# A nanobody against a bacterial acetyltransferase

The target is the [ribosomal protein bS18]-alanine N-acetyltransferase of Desulfobacter sp. Its site combines an exposed strand edge with a neighbouring helical surface bearing tryptophans and positively charged side chains.

Target sequence: MSNDNARNYAVRHHSPAKSKDIIGYICYRVFSDKMHILKVAVALEWRGKGIASWLINACLKRTVKIGVGAAFLEVRCSSISAVKLYLKLGFDIVEKRKNYYLNPKEDASVMTRTLKEES

Starting nanobody: DVQLVESGGGLVNPGGSLRLSCAASGRTISTSSMGWFRQAPGKEREFVVAINAGGLYIDAVSLEGRFTISRDNAKNTVYLQINSLRPEDTAVYYCASRVSRDPLGPVDEFNADYWGQGTLVTVSS

Computed backbone of the complex, before any changes:
């Protein structure tokens, strides 16, 4: 396991009662000129405010700067809102992986986006 | 036109604390997303902490909560409080702002509209 390729960013809402609550999170890693998005989560009460889109876009832009040429992820086929988000962000569905997820069993959509710096 | 001027950098011992200031002119900061970034020699500019116009507070998990942004609307100034300073915090610290009407999250290094010139923080033993 290569931990030196992992990256984690958190979004918090600072309130008088709780100064460290995480309301959004992205985890990804970079290897072999590819970015693998491992997890994106936003707390239910904070969804619909553009947090996930902002986190994903910021990370995509950063990885392009270091020469990464593609990003990919897996998502449950039934996760319609997540699939729509990734489509809006320029990912395409390129593969289905049968029974990739368990509990419950479900196929994954594999989604990719080509990343390039145009001069 | 918006100008951002950082100050408060300097030489500091490990374990110490420092407060950086970013004075803004040309636009009120209360309607902007404001953030702090840093760049160590030979490294990419990295996100430290930000607060958006809607009040969301975001930081990098790797910085362990040692960096806190605050703002003073009367002085049109944002601050970065840095606690428990370590040698690896040595960097040029930049203030940035984003003037935006959309509901997107806090300023980042790709969506910032304005940048300051930077202030150097050196942590020595």
């Amino acid at each position: 396991m290569s931990n030196d390729n992992a990256r984690n960013y958190a979004v918090r809402h600072h309130s008088p009662a709780k100064s460290k609550d995480i309301i959004g999170y992205i985890c990804y890693r970079v290897f072999s000129d590819k970015m693998h998005i491992l997890k994106v989560a936003v707390a239910l009460e904070w969804r619909g405010k553009g947090i996930a889109s902002w986190l994903i876009n910021a990370c995509l832009k950063r990885t392009v700067k270091i020469g990464v040429g593609a990003a990919f992820l897996e998502v449950r086929c039934s996760s319609i809102s997540a699939v729509k988000l990734y489509l809006k962000l320029g990912f395409d569905i390129v593969e289905k992986r049968k029974n990739y997820y368990l509990n419950p069993k479900e196929d994954a959509s594999v989604m990719t986006r080509t990343l390039k710096e145009e001069s | 036109d918006v100008q951002l001027v950082e100050s408060g950098g300097g030489l500091v011992n490990p374990g110490g604390s420092l407060r950086l200031s970013c004075a803004a002119s040309g636009r009120t900061i209360s309607t902007s997303s404001m953030g702090w970034f840093r760049q160590a020699p030979g490294k990419e500019r990295e996100f430290v902490v930000a607060i958006n116009a809607g009040g969301l507070y975001i930081d990098a998990v790797s910085l362990e909560g040692r960096f806190t942004i605050s703002r003073d609307n009367a002085k049109n100034t944002v601050y970065l409080q840095i606690n428990s300073l370590r040698p690896e915090d040595t960097a040029v610290y930049y203030c940035a702002s984003r003037v935006s009407r959309d509901p997107l999250g806090p300023v980042d290094e790709f969506n910032a509209d304005y940048w300051g010139q930077g202030t150097l923080v050196t942590v020595s033993s």

Numbering runs sequentially along each chain, not by an antibody scheme. Every structure here is computed, and every verdict on binding comes from those models rather than from measurement.

At the start, the binder's CDR2 loop pairs with the target strand through backbone hydrogen bonds, while its CDR3 loop meets the helix carrying target W54, K61 and R62. Each round makes a substitution in the parent, the best design so far.

## CDR3 and the target helix

Round 1. What does P106->F do in the binder's CDR3?

Prediction: The variant is expected to be a much stronger binder. Phenylalanine keeps proline's backbone hydrogen bond to target W54 and adds packing against target V11 and W54, while binder D108 gains a salt bridge to target K61. Covering hydrophobic surface with a ring probably explains much of the gain. F106 is carried forward.

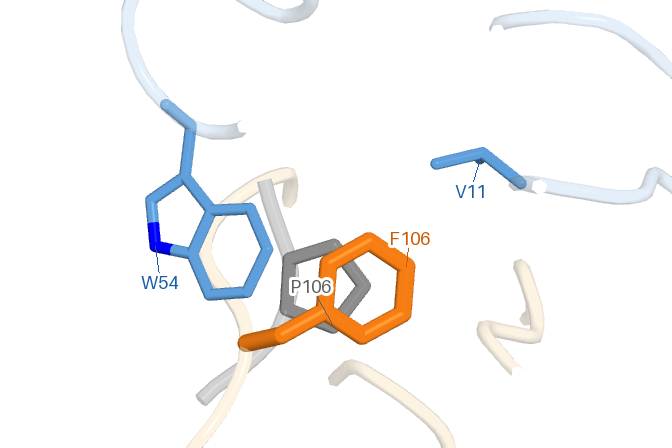
P106->F beside target V11 and W54, with the old side chain gray, the new one orange and target residues blue. Dashes in these pictures mark polar contacts in a single prediction; a bond that most other predictions lack is treated as absent in the text.

Round 2. How does G105->Y fare next door?

Prediction: This substitution is predicted to be advantageous. Glycine only grazes target W54, whereas tyrosine rests against it, plausibly burying more of the broad tryptophan ring. Although binder D108 loses its salt bridge, Y105 joins the parent.

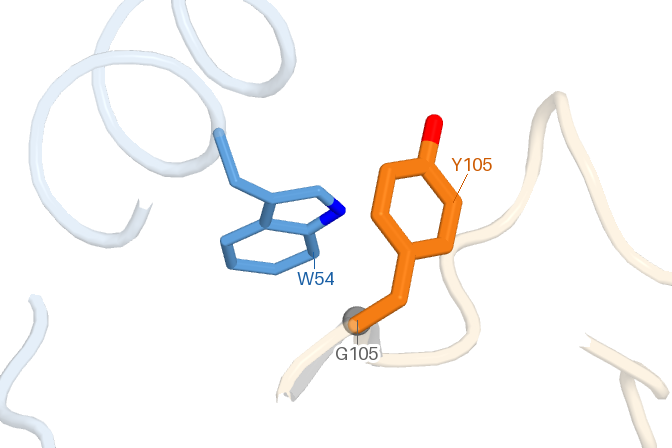
G105->Y beside target W54.

Round 3. What follows from E109->G, further along CDR3?

Prediction: It is predicted to be severely damaging. Glutamate lies against target R62 and forms a salt bridge with it, but glycine makes no lasting contact. Losing that charge pair is the likely cost, and the parent keeps E109.

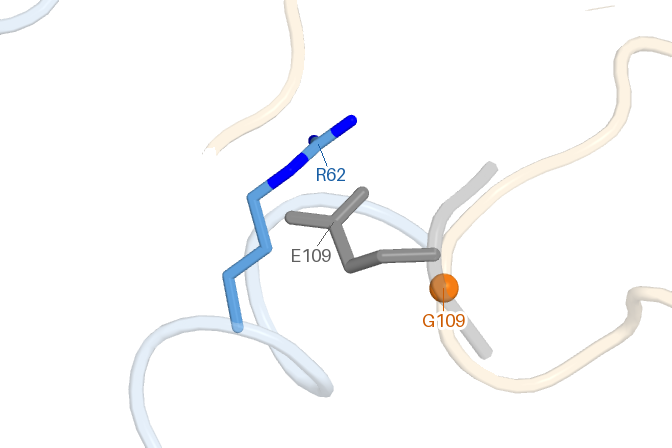
E109->G beside target R62.

## CDR2 and the target strand

Round 4. Does G54->A in the binder's CDR2 make a difference?

Prediction: The change is predicted to be tolerated, leaving the design about level with the parent. Neither residue holds a contact with the target, so the added methyl group seems to have little to act on. The parent stays as it is.

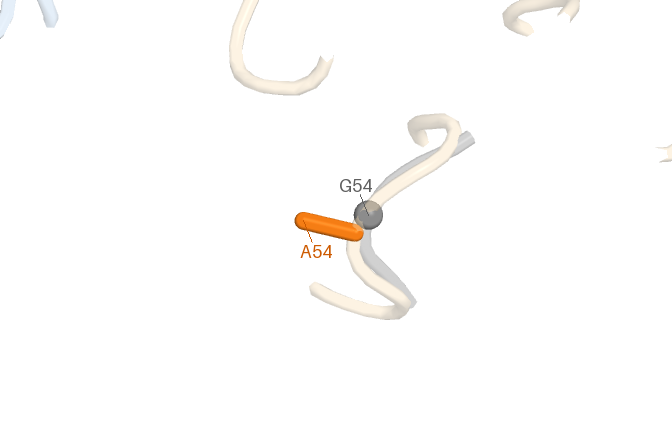
G54->A in the binder, with no target residue near enough to draw.

Round 5. What about Y57->T, where CDR2 runs alongside the strand?

Prediction: A stronger binder is expected. Tyrosine spreads over target H13, H14, S15 and P16. Threonine touches only H14 of these, but adds a hydrogen bond to it and preserves the backbone pairing with target R12. Binder D108 also regains its salt bridge. Threonine's preference for extended backbone may help it here, and T57 is carried forward.

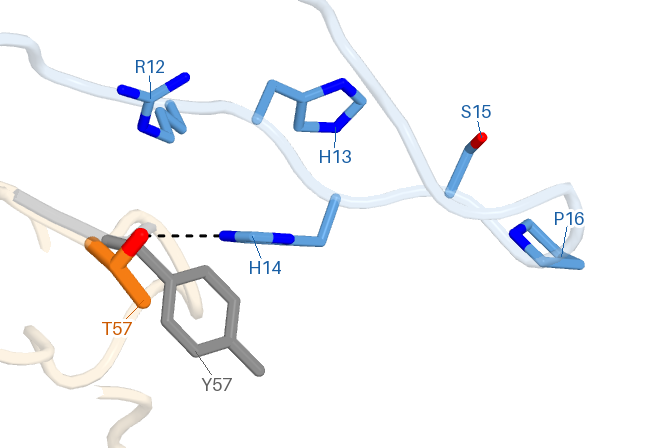
Y57->T beside target R12, H13, H14, S15 and P16.

## Along the two loops

Round 6. Back in CDR3, what comes of V107->Y?

Prediction: This variant is expected to be a far weaker binder. Tyrosine, like valine, only brushes target W54. Elsewhere, binder L104 loses its packing with target W46, and binder E109 its packing with target R62. The bulky ring may unsettle the loop without earning a useful contact, so V107 stays.

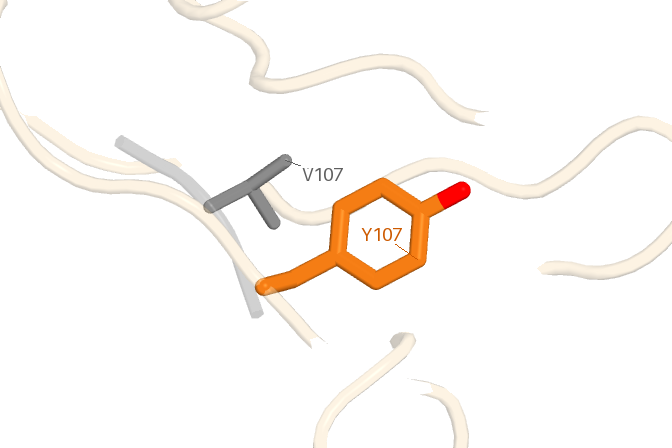
V107->Y, with no target residue within drawing range.

Round 7. How does CDR2 respond to G55->A?

Prediction: The substitution is predicted to be highly damaging. Glycine scarcely reaches target H14, while alanine makes a backbone hydrogen bond with it and leans on target H13. However, binder T57 loses its hydrogen bond to H14, and binder L104 and Y105 lose their packing with target W46 and W54, respectively. Glycine may permit a backbone shape that seats both loops together, and it is retained.

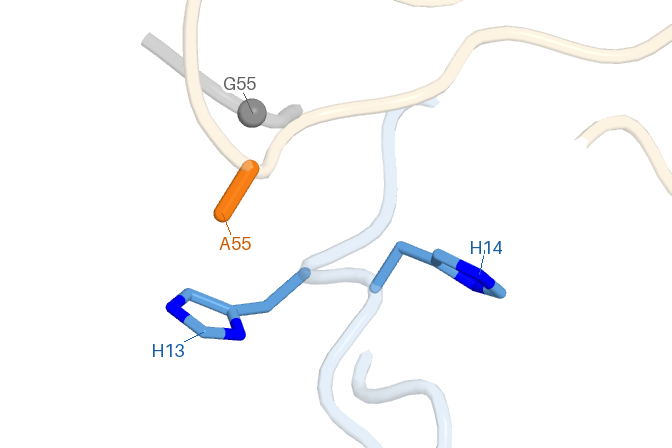
G55->A beside target H13 and H14.

Round 8. What happens with D108->G in CDR3?

Prediction: A much weaker binder is expected. Aspartate sits against target W54 and pairs with the positive charge of target K61. Glycine leaves only a glancing touch on W54, and neighbouring binder E109 loses its packing with target R62. The aspartate probably helps position this stretch on the helix, and the parent keeps it.

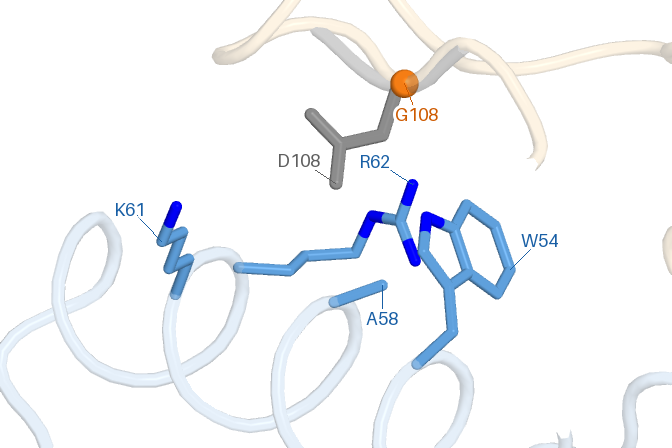
D108->G beside target W54, A58, K61 and R62.

Round 9. What does E109->Q do, with a neutral side chain of similar size?

Prediction: It is predicted to be severely damaging. Glutamine holds neither the salt bridge nor the packing with target R62, and binder residues 104 to 106 each lose a contact too. Taken with the glycine result, this suggests that the negative charge matters and length alone is insufficient. E109 remains.

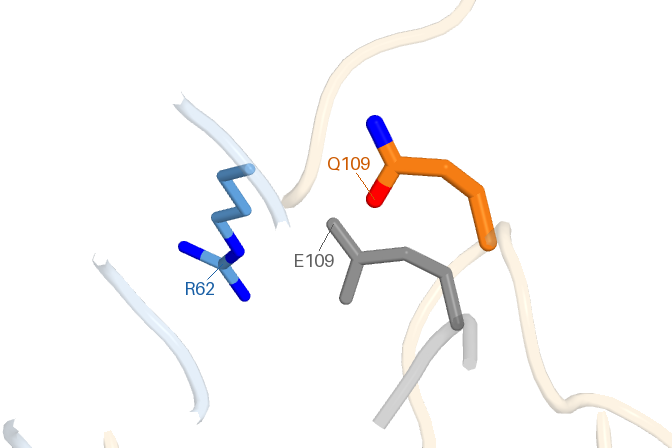
E109->Q beside target R62.

## The hydrophobic patch and its rim

Round 10. How does I58->V, one carbon shorter, fare in CDR2?

Prediction: The substitution is predicted to be advantageous. Valine keeps isoleucine's contacts with target V11 and W54 but gives up target Y9. Meanwhile, binder D108 trades its salt bridge with target K61 for a hydrogen bond to W54. The smaller residue may let the loops settle differently, though the contacts do not clearly explain the gain. V58 enters the parent.

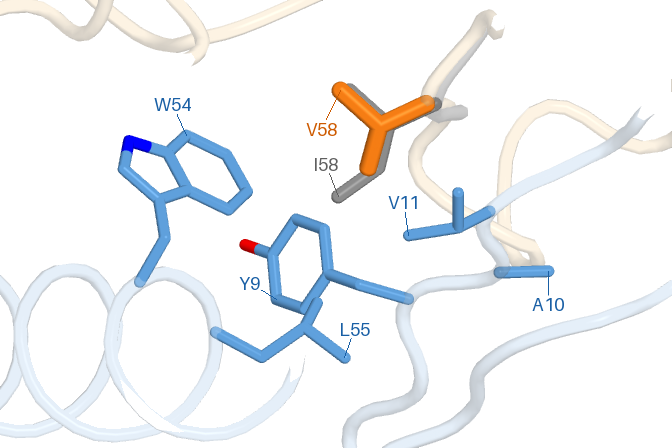
I58->V beside target Y9, A10, V11, W54 and L55.

Round 11. What does L104->F bring to CDR3?

Prediction: It is predicted to be tolerated, with no clear gain or loss. Phenylalanine covers target W46 and K49, as leucine does, and also reaches target I51. Binder framework residue E44 loses its salt bridge with target K65, which may offset the extra packing. The parent retains L104.

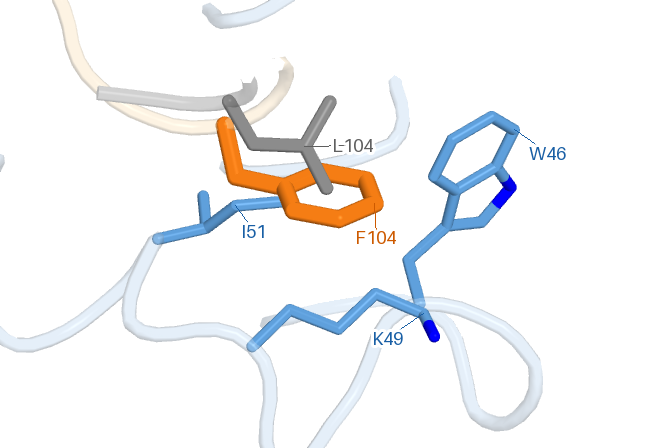
L104->F beside target W46, K49 and I51.

Round 12. What is the effect of V58->K in CDR2?

Prediction: The variant is expected to be a far weaker binder. Valine nestles against target V11 and W54, but with lysine the complex cannot be modelled reliably, so there are no new contacts to interpret. A long, charged side chain probably suits this nonpolar spot poorly. V58 stays.

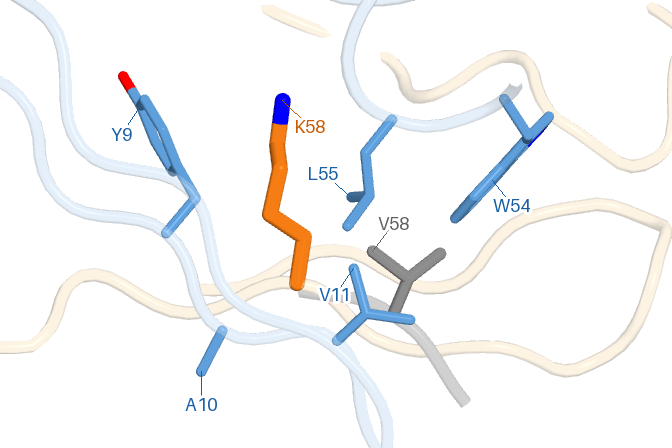
V58->K with target Y9, A10, V11, W54 and L55.

Round 13. And L56->T, in the same loop?

Prediction: This change is predicted to be highly damaging. Leucine fits among target V11, H13, I23 and W46, whereas the threonine variant has no trustworthy placement on the target. Shorter and more polar, threonine presumably cannot fill that largely hydrophobic space. The parent is unchanged.

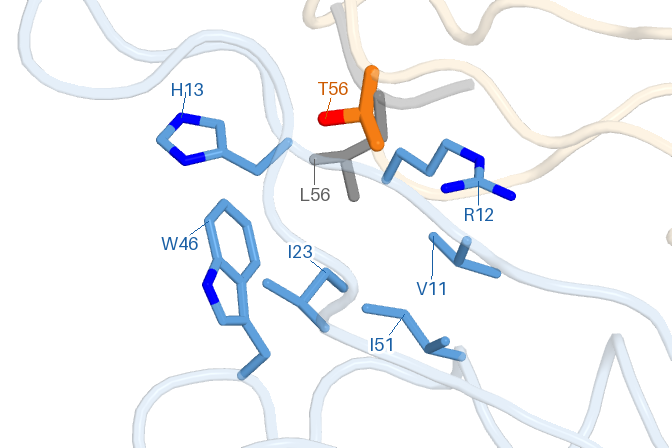
L56->T laid onto the parent's pose, with target V11, R12, H13, I23, W46 and I51.

Round 14. Where does V107->A in CDR3 lead?

Prediction: A weaker binder is expected. Both residues merely skim target W54, and the variant even gains CDR2 contacts with target H14, so the contacts do not account for the decline. Since tyrosine and alanine both fall short, valine may support the loop's own shape. It is kept.

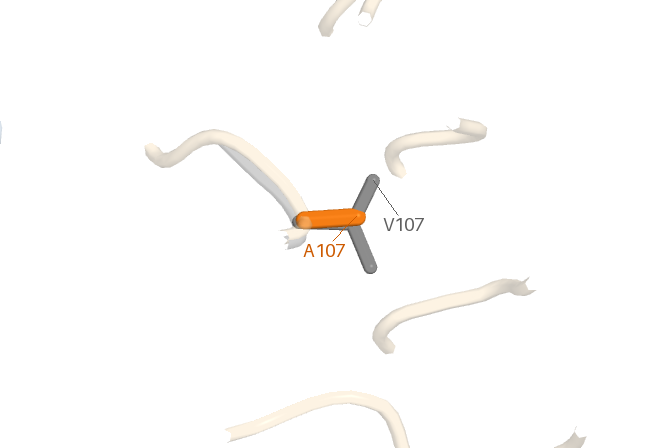
V107->A, with no target residue close enough to show.

Round 15. How does L56->F compare with the parent in CDR2?

Prediction: It is predicted to be damaging, though less so than threonine. Phenylalanine meets the same target residues as leucine, V11, H13, I23 and W46, so the difference may lie in how a rigid, flat ring fits among them. L56 remains.

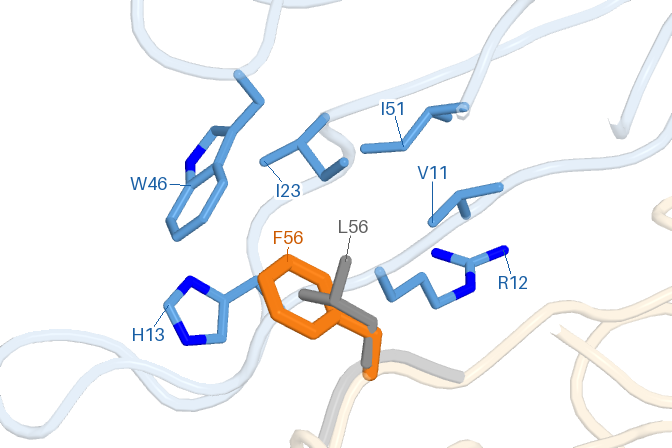
L56->F beside target V11, R12, H13, I23, W46 and I51.

Round 16. What results from F106->I in CDR3?

Prediction: The variant is expected to be a weaker binder. Isoleucine still lies against target W54, but loses the backbone hydrogen bond to it and the contact with target V11. Binder D108 also lets go of W54. Phenylalanine's reach seems to matter beyond hydrophobicity alone, and F106 stays.

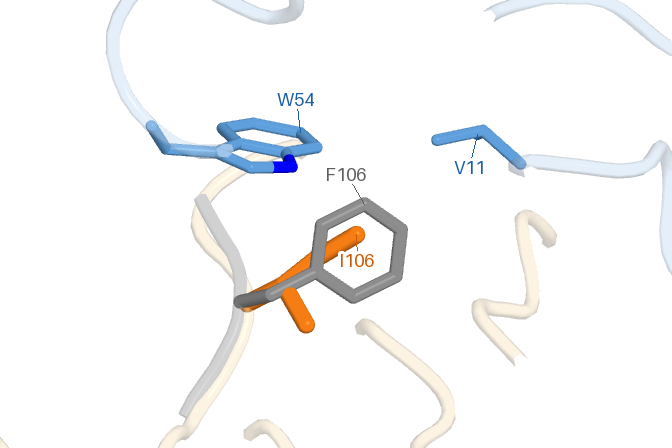
F106->I beside target V11 and W54.

## The whole interface

The best design is the one from round 10, carrying Y57->T + I58->V + G105->Y + P106->F. It is expected to be a much stronger binder than the start, and its interface is modelled with confidence.

Final nanobody: DVQLVESGGGLVNPGGSLRLSCAASGRTISTSSMGWFRQAPGKEREFVVAINAGGLTVDAVSLEGRFTISRDNAKNTVYLQINSLRPEDTAVYYCASRVSRDPLYFVDEFNADYWGQGTLVTVSS

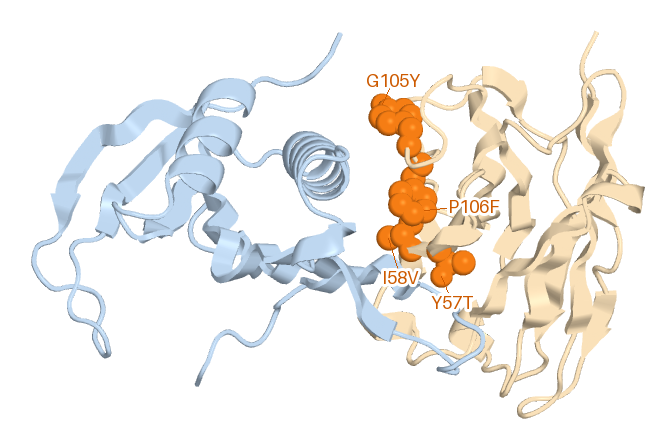
The final complex, with the target pale blue, the binder pale orange and side chains that differ from the start as orange spheres.

In CDR2, the predictions favor backbone pairing along the target strand, with binder T57 opposite target R12 and binder D59 opposite target A10. They prefer leucine at binder position 56 and a compact hydrophobic valine at 58, facing target V11 and W54.

In CDR3, they favor aromatic rings at 105 and 106 against target W54, followed by acidic residues: D108 engaging target W54 or K61, and E109 paired with target R62. Binder position 104 accepts leucine or phenylalanine.

The models argue against removing either acidic side chain, placing lysine at binder position 58, or exchanging L56 for a small polar residue or a ring. They also favor leaving binder G55 and V107 alone: both make little contact with the target, yet every replacement tried is predicted to be damaging.